Nanobody variants against a Rhizophagus MIR domain-containing protein

The target is a MIR domain-containing protein from Rhizophagus: MNITRYYATVHPEEWVNQVQTICLFNNIKQQEKDILKICKLNIDLQISIPNEINTLKELVKALKTHSTFEIYKSGCKYILDQMIFQGDDATKFLADFRSLCFKAEITNPQEIKNRLLEIYSSNEFFKREFPKKISSVTPIDEIYVLCSKVISESSRVVIDDT

The binder starts as this nanobody, numbered sequentially along its chain: EVQLVESGGGVVQPGRSLRLSCAASGFTISDHDMHWVRQAPGKGLEWIGNIGYDGKTKYNPSLKSLVTISRDDSTNTLYLQMNSLRAEDTAIYYCARFDTYERLTSGDDMRFYWGKGTLVTVSS

Every structure and binding change described here is a computer prediction, not an experimental observation.

1. We begin in the binder's CDR3 loop, with Phe112 to Tyr. The phenylalanine lies against target residues Tyr72, Gly75, Cys76 and Ile79, and forms a backbone-to-backbone hydrogen bond with the target's Thr9. The mutation is expected to hurt, so the starting design remains our baseline. The variant cannot be placed reliably, but an added hydroxyl may be awkward on this largely nonpolar helix face.

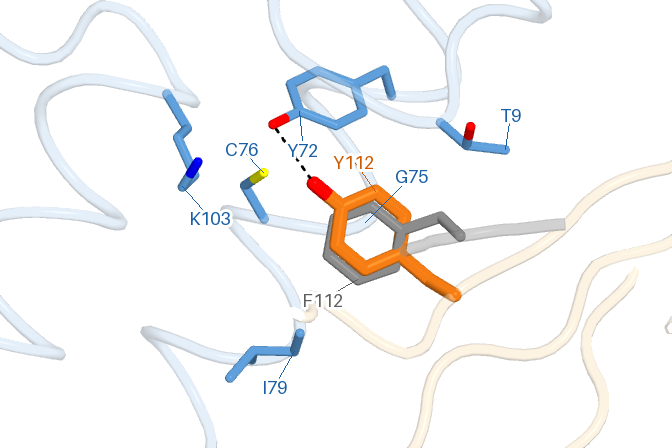
Phe112 to Tyr, with the old side chain gray, the new one orange, and target residues Thr9, Tyr72, Gly75, Cys76, Ile79 and Lys103 blue. In every panel, a dashed line is a polar contact in that particular model; only those that persist from model to model count as bonds in the text.

2. Also in CDR3, we take Tyr101 to Leu. The tyrosine touches the target's Ile79, Met83, Phe93 and Asp96, and hydrogen-bonds to Lys92 and Asp96. Leucine is predicted to impair binding and is set aside. Its contacts are uncertain, though it plausibly falls short because it offers neither an aromatic ring nor a hydroxyl.

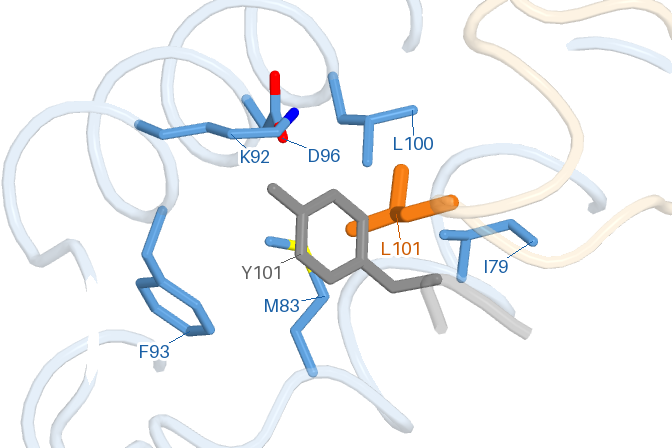
Tyr101 to Leu, with target residues Ile79, Met83, Lys92, Phe93 and Asp96.

3. In CDR2, the mutation is Lys58 to His, where the lysine only grazes the target's Gln82. Predicted binding is about the same, and the baseline stands. Histidine makes no lasting contact, which suggests that little depends on this peripheral position.

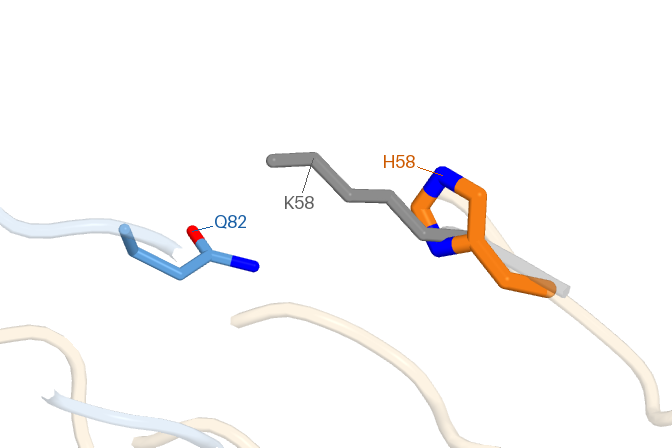
Lys58 to His, with the target's Gln82.

4. Now we try Tyr101 to Arg, replacing the ring that meets the target's Ile79, Met83 and Phe93, along with its hydrogen bonds to Lys92 and Asp96. This is expected to hurt badly, so tyrosine stays. No dependable bound structure emerges. A flexible, positively charged side chain probably suits the nonpolar neighbours and Lys92 poorly, even with Asp96 nearby.

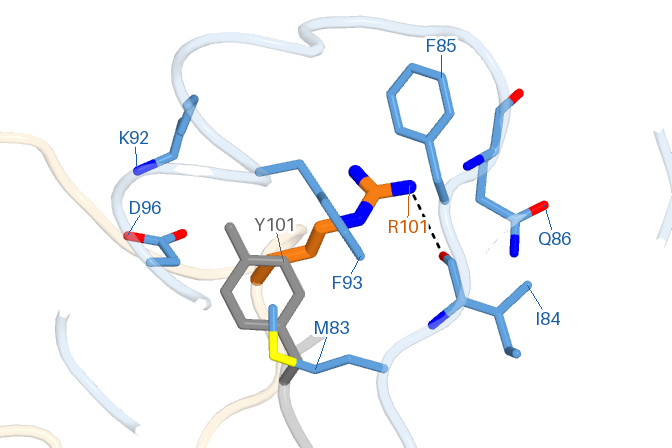
Tyr101 to Arg, with target residues including Met83, Lys92, Phe93 and Asp96.

5. This step changes Tyr113 to Ile in CDR3, where the tyrosine rests against the target's Thr9. The mutation is expected to make little difference and is not kept. Isoleucine has no persistent contact, and the binder's Phe112 loses its backbone hydrogen bond to Thr9. Apparently neither interaction is decisive in this design.

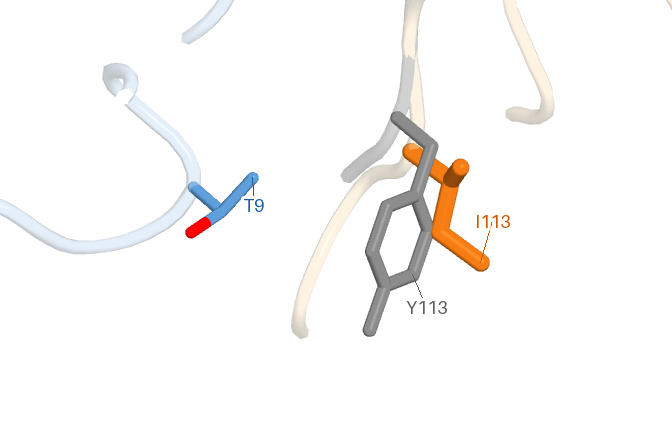
Tyr113 to Ile, with the target's Thr9.

6. Next comes Phe112 to Asp, at the ring that covers the target's Tyr72, Gly75, Cys76 and Ile79. Aspartate is predicted to impair binding severely, and the baseline is unchanged. There is no trustworthy placement to inspect. The likely cost is losing hydrophobic contact while bringing a charge onto a surface with no obvious partner for it.

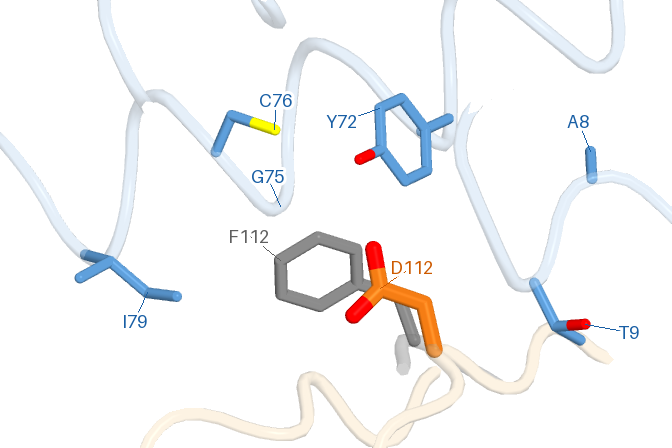
Phe112 to Asp, overlaid on the earlier design's pose, with target residues Ala8, Thr9, Tyr72, Gly75, Cys76 and Ile79.

7. Elsewhere in CDR3, we take Gly107 to Val. The glycine has no consistent contact with the target. This mutation is predicted to improve binding, and it enters the baseline. Valine reaches the target's Asp96, Leu100 and Lys103, while the binder's Met110 also picks up Lys103. The gain probably comes from laying a small hydrophobic side chain on helical surface that glycine cannot cover.

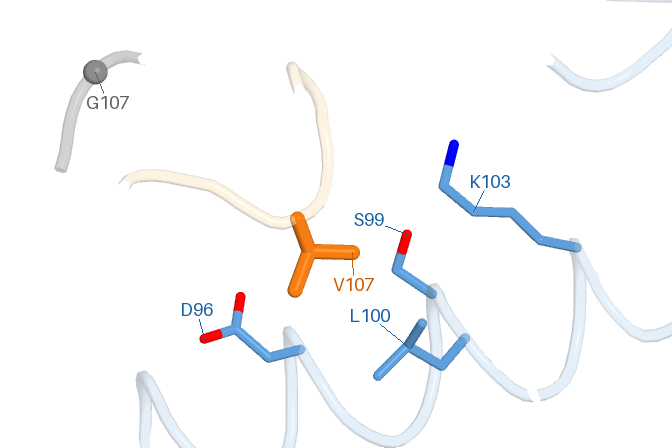
Gly107 to Val, with the earlier binder overlaid on the variant's pose, beside target residues Asp96, Ser99, Leu100 and Lys103.

8. With Val107 in place, we revisit Phe112 to Tyr. The phenylalanine still meets the target's Tyr72, Gly75, Cys76 and Ile79, with its backbone bonded to Thr9. Again the mutation is expected to hurt, and we drop it. Tyrosine keeps the helix contacts but loses the Thr9 bond. The binder's Trp114 gains a backbone hydrogen bond to target Tyr7, while its Thr100 and Val107 lose target Tyr78 and Lys103, respectively. Making room for the hydroxyl may shift the loop.

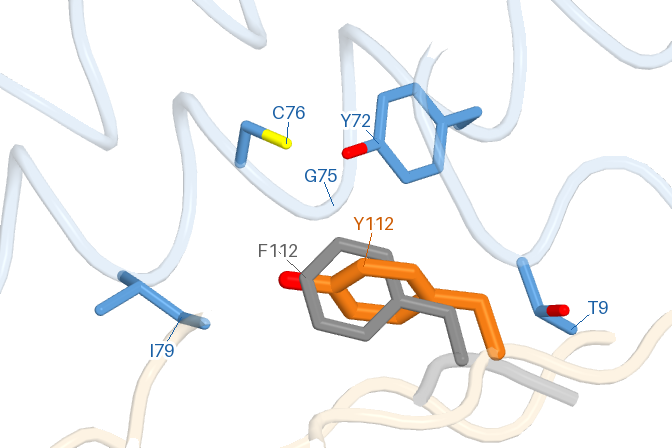
Phe112 to Tyr, with target residues Thr9, Tyr72, Gly75, Cys76 and Ile79.

9. Consider Asp108 to Asn, at a CDR3 residue that just brushes the target's Ser99. The prediction is essentially unchanged, so aspartate stays. Asparagine skims the target's Glu14 and Ser99, binder Gln39 gains a hydrogen bond to target Ser67, and binder Thr100 leaves target Tyr78. The negative charge seems to matter little here.

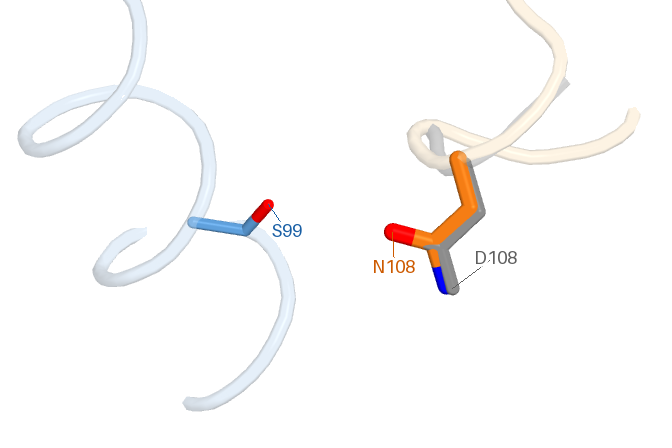
Asp108 to Asn, with the target's Ser99.

10. In CDR1 we change His35 to Arg, where the histidine leans on the target's Tyr78. This is expected neither to help nor to hurt, and it is not carried forward. Arginine makes only glancing contact with target Ser74 and Tyr78. The binder's Asn50 and Thr100 also lose Tyr78, and its Leu104 loses target Ile79. A new salt bridge from binder Lys116 to target Asp44 may offset those losses.

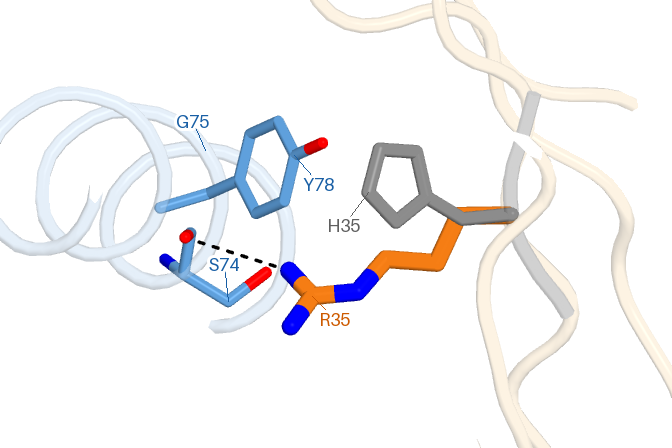
His35 to Arg, with target residues Ser74, Gly75 and Tyr78.

11. Here the mutation is Phe112 to Trp, at the residue spanning the target's Thr9, Tyr72, Gly75, Cys76 and Ile79. It is predicted to impair binding, so the baseline holds. Tryptophan touches target Ile71, Tyr72 and Gly75 but gives up Cys76, Ile79 and the Thr9 backbone bond, although binder Met110 now reaches Ile79. The double ring is probably too bulky to sit where phenylalanine does.

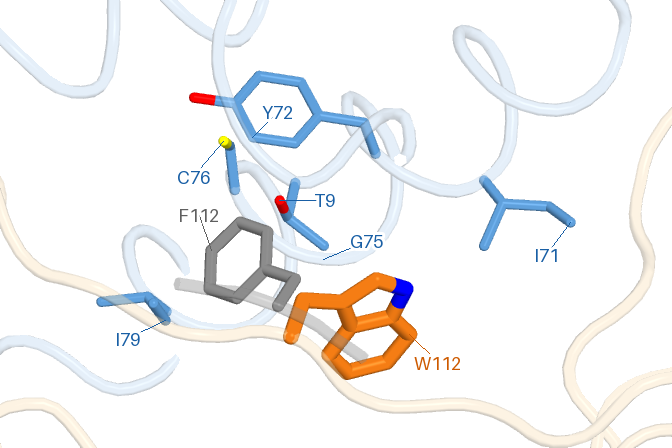
Phe112 to Trp, with target residues Thr9, Ile71, Tyr72, Gly75, Cys76 and Ile79.

12. Next door in CDR3, we take Arg111 to Ile. The arginine lies against Val10 in a target loop. Little change in binding is expected, and we retain arginine. Isoleucine contacts target Thr9 instead, and binder Asp108 gains a hydrogen bond to target Ser99. This looks like an even exchange of modest contacts.

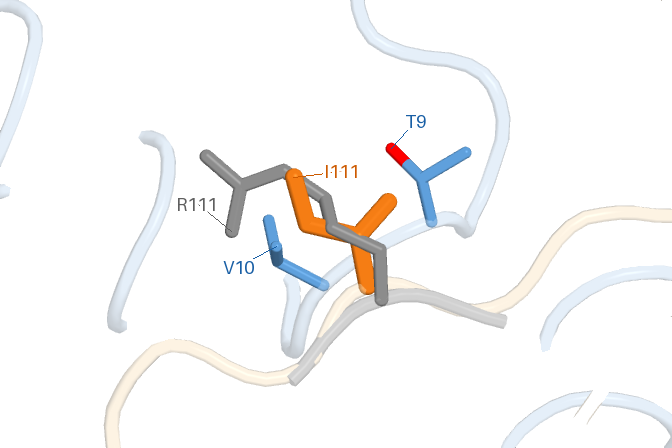
Arg111 to Ile, with target residues Thr9 and Val10.

13. Near the start of CDR3, we try Phe98 to Val. In the baseline, this ring touches the target's Ile71, Gly75 and Tyr78. The mutation is predicted to be roughly neutral and is not adopted. Valine holds only Tyr78, and the binder's Thr100, Leu104 and Val107 lose target Tyr78, Ile79 and Lys103, respectively, while its Met110 gains Ile79. The contacts do not explain why so much loss costs so little.

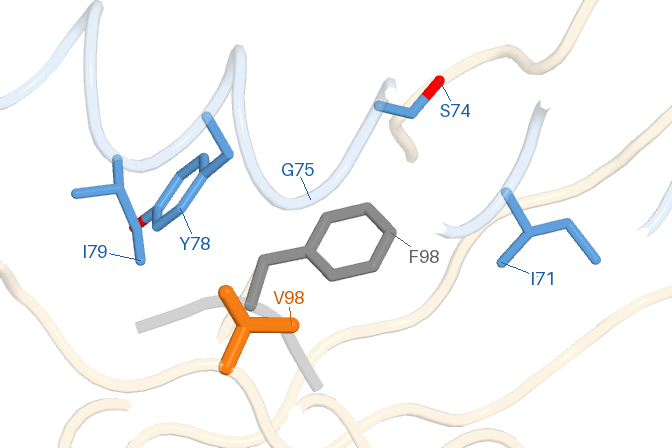
Phe98 to Val, with target residues Ile71, Ser74, Gly75, Tyr78 and Ile79.

14. Phe98 to Ile replaces the same ring against the target's Ile71, Gly75 and Tyr78. This mutation is expected to help, and it joins Val107 in the baseline. Isoleucine keeps Gly75 and Tyr78, and binder Met110 gains target Ile79, without the losses elsewhere that accompany valine. Perhaps isoleucine is compact enough to let the loop settle, yet long enough to maintain contact with the helix.

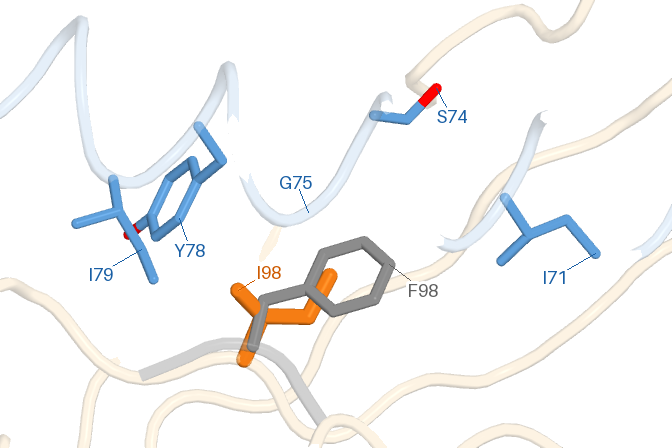
Phe98 to Ile, with target residues Ile71, Ser74, Gly75, Tyr78 and Ile79.

15. We turn to Phe112 to Ile, with the phenylalanine still against the target's Tyr72, Gly75, Cys76 and Ile79 and bonded to Thr9. Isoleucine is predicted to improve binding and is kept. It preserves the backbone bond and all those contacts except Ile79, which binder Ile98 takes over. The binder's Trp114 loses target Ala8 and Thr68. A plausible reading is that the two isoleucines share this helix face more comfortably than a pair containing a rigid ring.

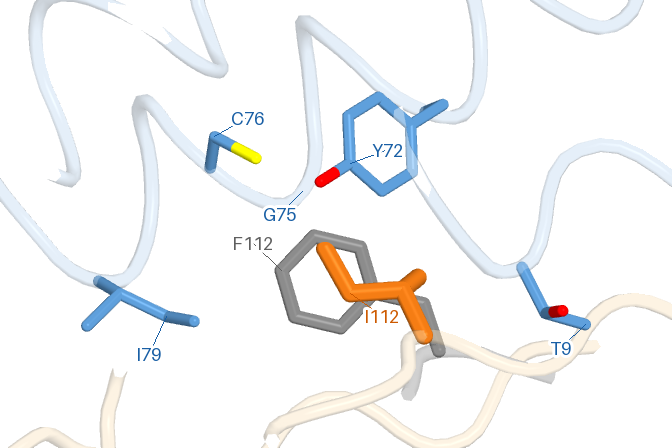
Phe112 to Ile, with target residues Thr9, Tyr72, Gly75, Cys76 and Ile79.

The best design of the series combines Phe98 to Ile, Gly107 to Val and Phe112 to Ile. Its interface is modelled with confidence, and it is predicted to bind far better than the starting nanobody.

Its sequence is: EVQLVESGGGVVQPGRSLRLSCAASGFTISDHDMHWVRQAPGKGLEWIGNIGYDGKTKYNPSLKSLVTISRDDSTNTLYLQMNSLRAEDTAIYYCARIDTYERLTSVDDMRIYWGKGTLVTVSS

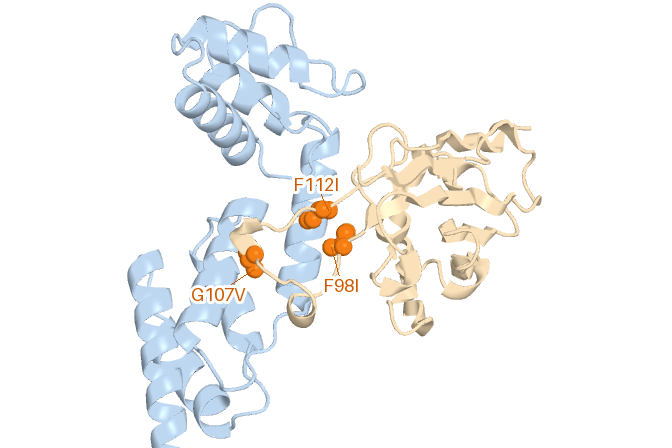
The whole final complex, with the target pale blue, the binder pale orange, and side chains that differ from the start as orange spheres.

So what does this target want from a binder? The predictions favor a CDR3 that lays compact hydrophobic side chains on the target's helices. Isoleucines at binder positions 98 and 112 cover the target face from Tyr72 to Ile79, and valine at binder position 107 extends the contact to target Asp96 and Leu100. At binder position 101 they favor tyrosine over leucine or arginine, probably because it can both touch target Met83 and Phe93 and hydrogen-bond to Asp96.

Around this core, the binder's His35 and Asn50 meet target Tyr78, and its framework residues Leu45, Tyr94 and Trp114 meet target Ile71. Of these, only His35 is varied here. The single mutations tried at binder positions 35, 58, 108, 111 and 113 make little predicted difference.

The predictions argue against side chains larger than phenylalanine at binder position 112. Above all, they argue against the charges tried in the core, aspartate at 112 and arginine at 101.